Client: The target is ribonuclease P protein component from Candidatus Falkowbacteria.

Target sequence: MLPKENRITKKNEFDAFFGKEFKRAGGYSVSSKNFVIKSIMKKDGKSRIGFIINTKVDKRASVRNKIKRQVREVFHMNLNNLKKTVEILVVIQKGAKSLDFGQIEEEIVDLLKKMQLL

Starting minibinder: GLSSDERLAILIRRIREINAADKNGGGAVAALEARMAFKPYLSEADRDEAYRVFGEFYDYDHQ

Modelled complex:
Amino acid sequence: MLPKENRITKKNEFDAFFGKEFKRAGGYSVSSKNFVIKSIMKKDGKSRIGFIINTKVDKRASVRNKIKRQVREVFHMNLNNLKKTVEILVVIQKGAKSLDFGQIEEEIVDLLKKMQLL
Amino acid sequence: GLSSDERLAILIRRIREINAADKNGGGAVAALEARMAFKPYLSEADRDEAYRVFGEFYDYDHQ
């Protein structure tokens, strides 16, 4: 399970990933069919990952929470392998509902490699 | 110019339009970009309300 110290959970902290602040911070964004991943480099501290999912992906919170848990687990498995200390936002899109864990892992790992984080 | 509450009403309408058009769940980025564009012109209370309205359509990871 991804530790709480490695999670972004405060609403106002997500603002860093948008607007002029994101560009000024040197933020980088990649996307696939099922995920958008945004990153900001940090000089110190711990890497943290935040997650957003549209409620339209599934009306049932249990289904949305399962998808978020699977995505969090991919980051937990890769946390110690990240090449840099980063703040990351993952936006989970509707197609993720149809993926099994291995497919989620492969798609996210490919994005992280494109970001030069793995 | 427009008051904070008039700008909030415009932003809320835009968030709802983005969500109505969002077929794949990726509209969260567009909605948050809109919120950030309006942020300097909103009171603190209206910023909180805009964030609450965003939360009607998008879950964050919590706990």

Consultant: The structures here are computed rather than measured, and every effect on binding is a prediction drawn from them.

Client: What happens with A20W and F57N in the binder?

Consultant: The pair is disfavored by the calculation, so the starting sequence remains the working design. In the first helix, W20 gains a backbone hydrogen bond to target K56, which A20 only grazes. In the third, N57 keeps the backbone bonds that F57 makes to target T55. These contacts don't explain the setback, and neither substitution can be blamed alone.

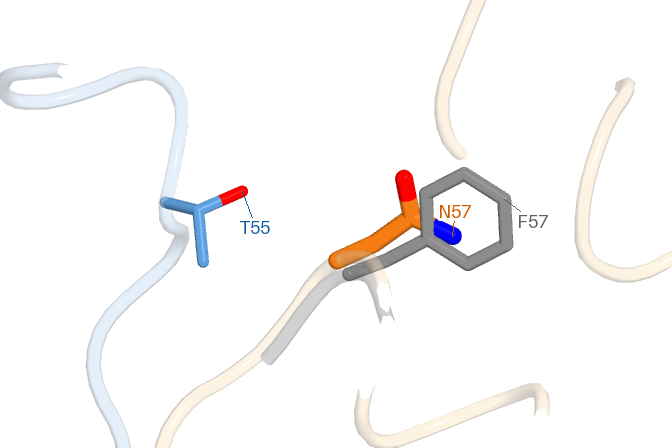
F57N beside target T55, with the old side chain gray, the new one orange and target residues blue. The close-ups each come from a single predicted structure, whose polar contacts are dashed; the text counts only contacts that most of the models share.

Client: How about M36A with Y51W?

Consultant: This pair is favored, and both enter the working design. In the second helix, A36 keeps methionine's contact with target F18 but gives up target D15. In the third, W51 loses tyrosine's hydrogen bond to the target K11 backbone, yet packs against both K11 and F14. Binder D48 also gains a salt bridge to target K11, and binder F54 settles against target I52. Broader nonpolar packing may be the benefit, though the credit can't be divided.

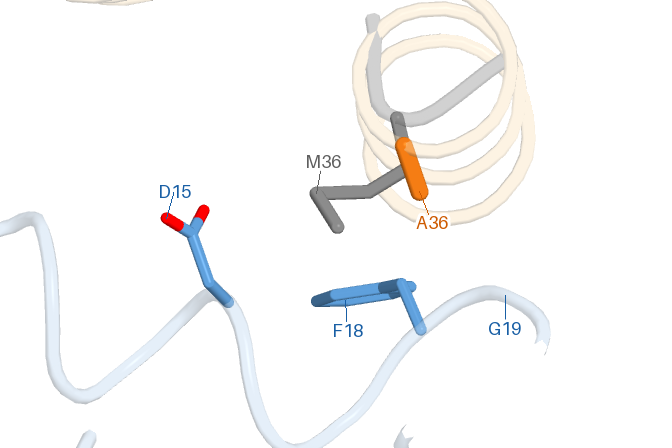
M36A with target D15, F18 and G19.

Client: And K23N?

Consultant: The calculation is indifferent, so K23 stays. Either side chain in this binder loop merely brushes target K94. A salt bridge appears elsewhere, between binder D61 and target K68, without a clear benefit.

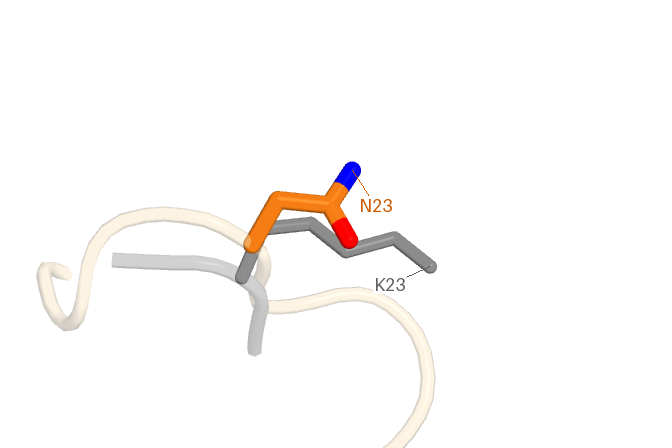
K23N, with no target residue near enough to draw.

Client: What does V29R do?

Consultant: It is disfavored and left out. In the second helix, V29 lies lightly against target F18, V36, K38 and V91, while arginine skims target F18, S29 and V36 without forming a salt bridge. A long, charged side chain probably suits this largely nonpolar patch poorly.

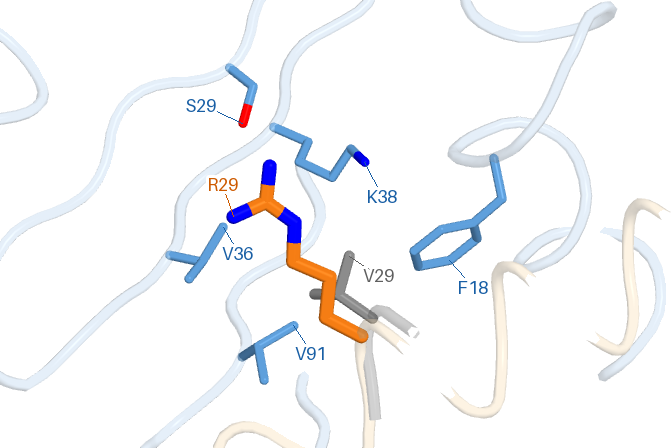
V29R among target F18, S29, V36, K38 and V91.

Client: What about D48I?

Consultant: It is neither favored nor disfavored, and D48 remains. Isoleucine in the third helix cannot keep the salt bridge to target K11, while binder K39 gains packing against target D15. That bridge seems dispensable, or its loss is offset.

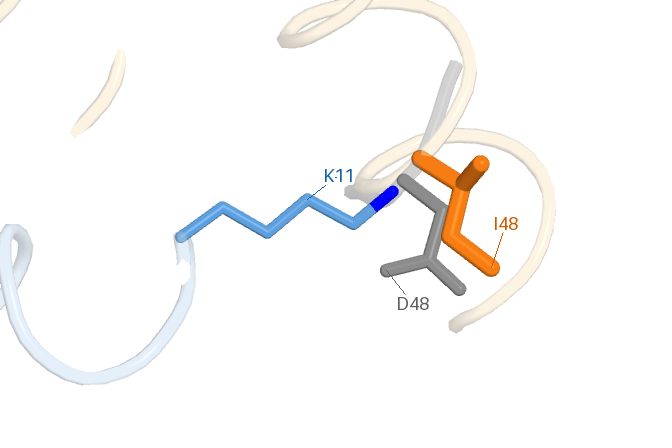
D48I next to target K11.

Client: Suppose E33R and D59G go in together?

Consultant: The calculation strongly disfavors them, and both are dropped. E33, in the second helix, packs against target F18 and hydrogen-bonds to the target G19 backbone; arginine retains only a faint touch on F18. In the binder's tail, G59 preserves the backbone bond to target I53 but loses aspartate's salt bridge to target R64. Either loss could matter, as could glycine's flexibility.

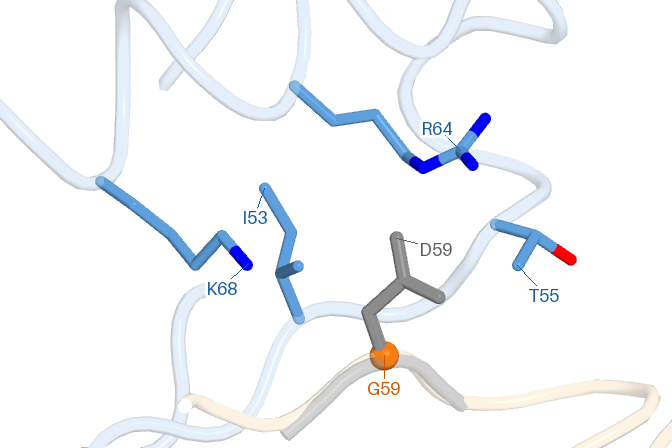
D59G with target I53, T55, R64 and K68.

Client: How does D22E fare?

Consultant: It comes out about even, so D22 is retained. The longer glutamate loses this loop's side-chain hydrogen bond to target N54 and only grazes N54 and K56, suggesting that the bond contributes little.

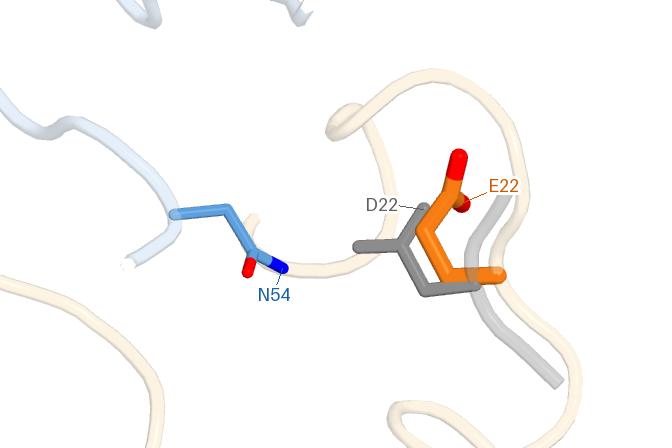
D22E beside target N54.

Client: And E33R paired with F54L?

Consultant: That design is disfavored and set aside. R33 again loses the bond to target G19 and most contact with target F18. In the third helix, the smaller L54 fails to maintain phenylalanine's packing on target I52. Both remove contacts, so their shares are unclear.

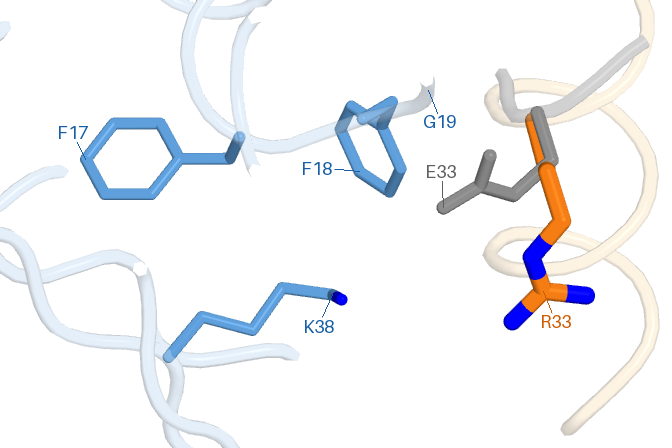
E33R with target F17, F18, G19 and K38.

Client: What comes of A20I?

Consultant: The prediction hardly moves, and A20 stays. Like alanine, isoleucine scarcely reaches target K56, so its bulk seems to go unused. Binder D61 again picks up a salt bridge to target K68.

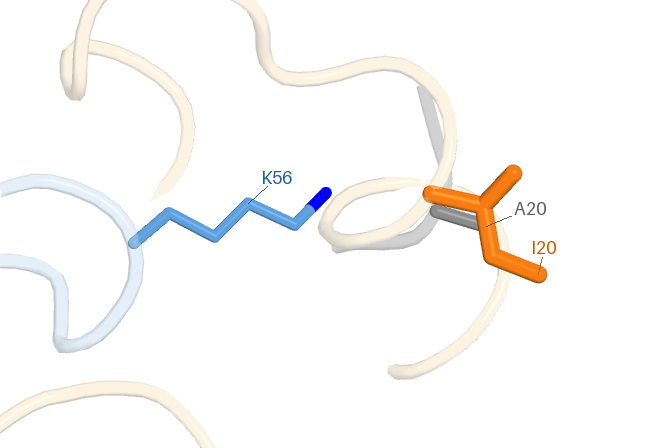
A20I near target K56.

Client: What is the effect of L32I?

Consultant: It is heavily disfavored, so the working design keeps leucine. Both residues pack against target F18 from the second helix, and the contacts don't account for the drop. Isoleucine branches closer to the backbone, which may hinder its fit or strain the helix.

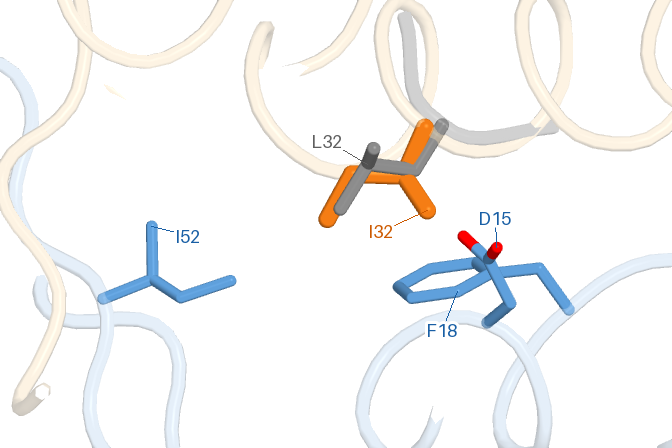
L32I with target D15, F18 and I52.

Client: And N24A?

Consultant: The calculation shows no real preference, leaving N24 in place. With alanine, the loop loses its backbone hydrogen bond to target K94 and keeps only a glancing contact, apparently at little cost.

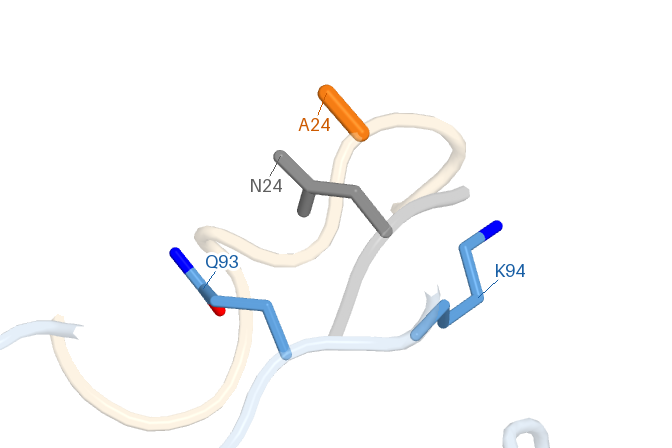
N24A alongside target Q93 and K94.

Client: How does L32M turn out?

Consultant: Methionine is favored and joins the working design. It keeps leucine's packing on target F18 and also reaches target F14, although binder D61 stops packing on target F51. A flexible, unbranched chain plausibly fits between these rings better. Given the isoleucine result, shape seems to matter here as well as hydrophobicity.

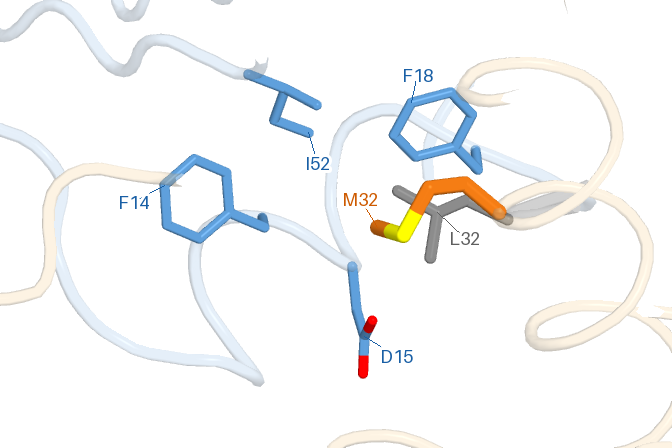
L32M with target F14, D15, F18 and I52.

Client: What about A36I?

Consultant: The outcome is essentially unchanged, so A36 stays. Isoleucine adds packing on target D15 to the contact with F18, but binder V29 loses its packing on target V91, and binder K39 its salt bridge to target E21. These changes may cancel out.

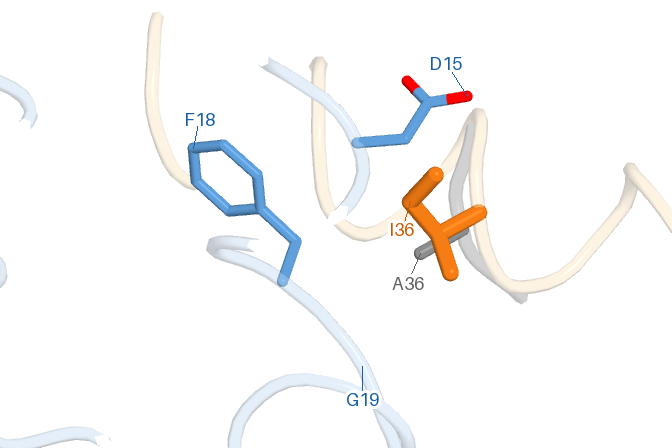
A36I beside target D15, F18 and G19.

Client: Does reversing a charge with K23E matter?

Consultant: The calculation treats it as neutral, and lysine is kept. Glutamate, like lysine and asparagine, hardly meets target K94, probably lying too far off for its charge to help.

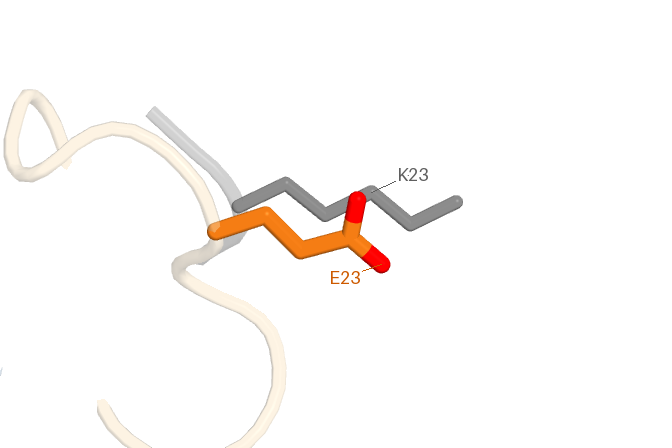
K23E, with no target residue within drawing range.

Client: And F57L?

Consultant: This substitution is favored and carried forward. The backbone bonds to target T55 persist. Elsewhere, binder N19 gains a hydrogen bond to target N54 and binder Y58 packs on target I52, while binder K39 loses its bridge to target E21. Leucine may help indirectly, by letting nearby residues settle. Asparagine keeps the same backbone bonds in a disfavored pair, so those bonds alone don't decide the outcome.

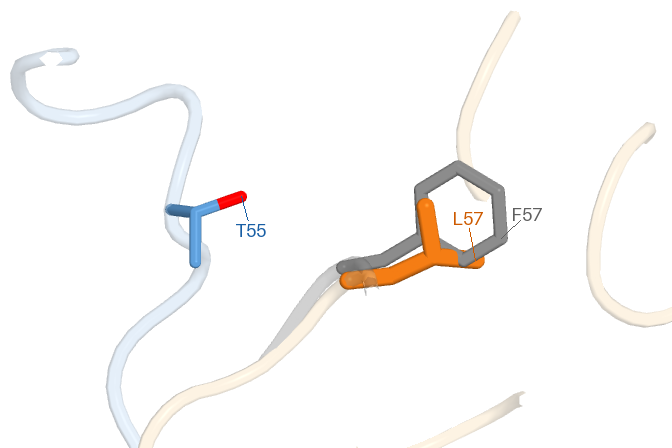
F57L next to target T55.

Client: What happens with E33D?

Consultant: It is sharply disfavored, and E33 stays. Aspartate has the same charge but is a carbon shorter, and it loses both the packing on target F18 and the hydrogen bond to the target G19 backbone. Charge alone appears insufficient without glutamate's reach.

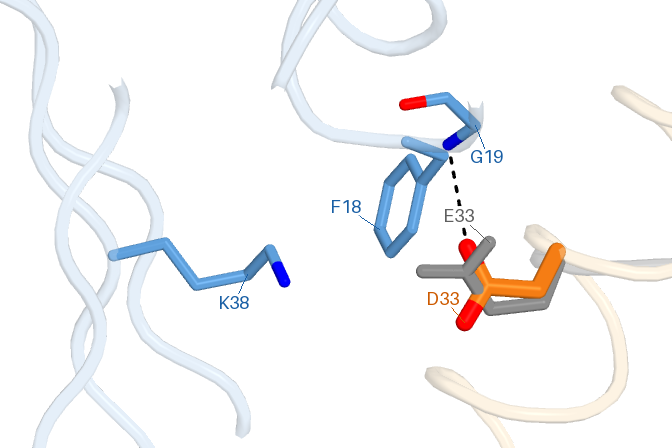
E33D with target F18, G19 and K38.

Client: How about A28K with E33A?

Consultant: The calculation disfavors this pair by a wide margin, so neither is adopted. In the second helix, A28 lightly touches target I52 and V91, but neither K28 nor A33 holds a stable target contact. Binder D22 also loses its bond to target N54, and binder F54 its packing on target I52. New hydrogen bonds from binder Y58 to target N54 and binder D61 to target F51 don't compensate. The result fits the other replacements of E33, though K28 may contribute.

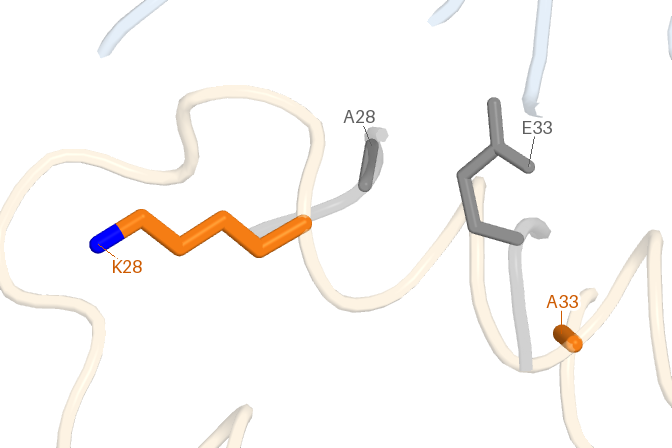
E33A and A28K, with the old binder overlaid on the new pose and no target residue close enough to draw.

Client: Which design comes out best overall?

Consultant: The one carrying L32M, M36A, Y51W and F57L. It is strongly favored over the start, and its interface is predicted with confidence.

Final sequence: GLSSDERLAILIRRIREINAADKNGGGAVAAMEARAAFKPYLSEADRDEAWRVFGELYDYDHQ

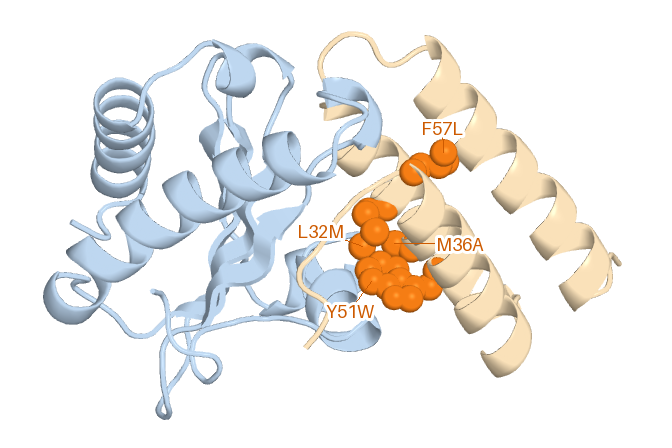
The final complex, with the target pale blue, the binder pale orange and side chains that differ from the start as orange spheres.

Client: So what does this target want from a binder?

Consultant: The predictions favor well-fitted nonpolar packing over target F14, F18 and I52. Binder V29, M32 and A36 cover F18; M32, W51 and Y60 meet F14; and F54 and Y58 rest on I52. Flexible methionine is preferred at 32, while 36 accepts alanine or isoleucine. Position 33 appears to need glutamate, which both lies against target F18 and reaches the target G19 backbone.

In the modeled complex, binder L57 and D59 make backbone bonds to target T55 and I53, with leucine preferred over phenylalanine at 57. Complementary charges surround the packing: binder D59 and D61 pair with target R64 and R72, binder E44 and D48 with target K11, and binder R35 and K39 with target D15. Not every polar contact seems essential, since substitutions at binder 22, 24 and 48 change little, as do those at the more peripheral 23.

The predictions argue against isoleucine at 32, arginine at 29 and replacing E33. Binder A20W, A28K, F54L, F57N and D59G also call for caution, though each appears only within a disfavored pair.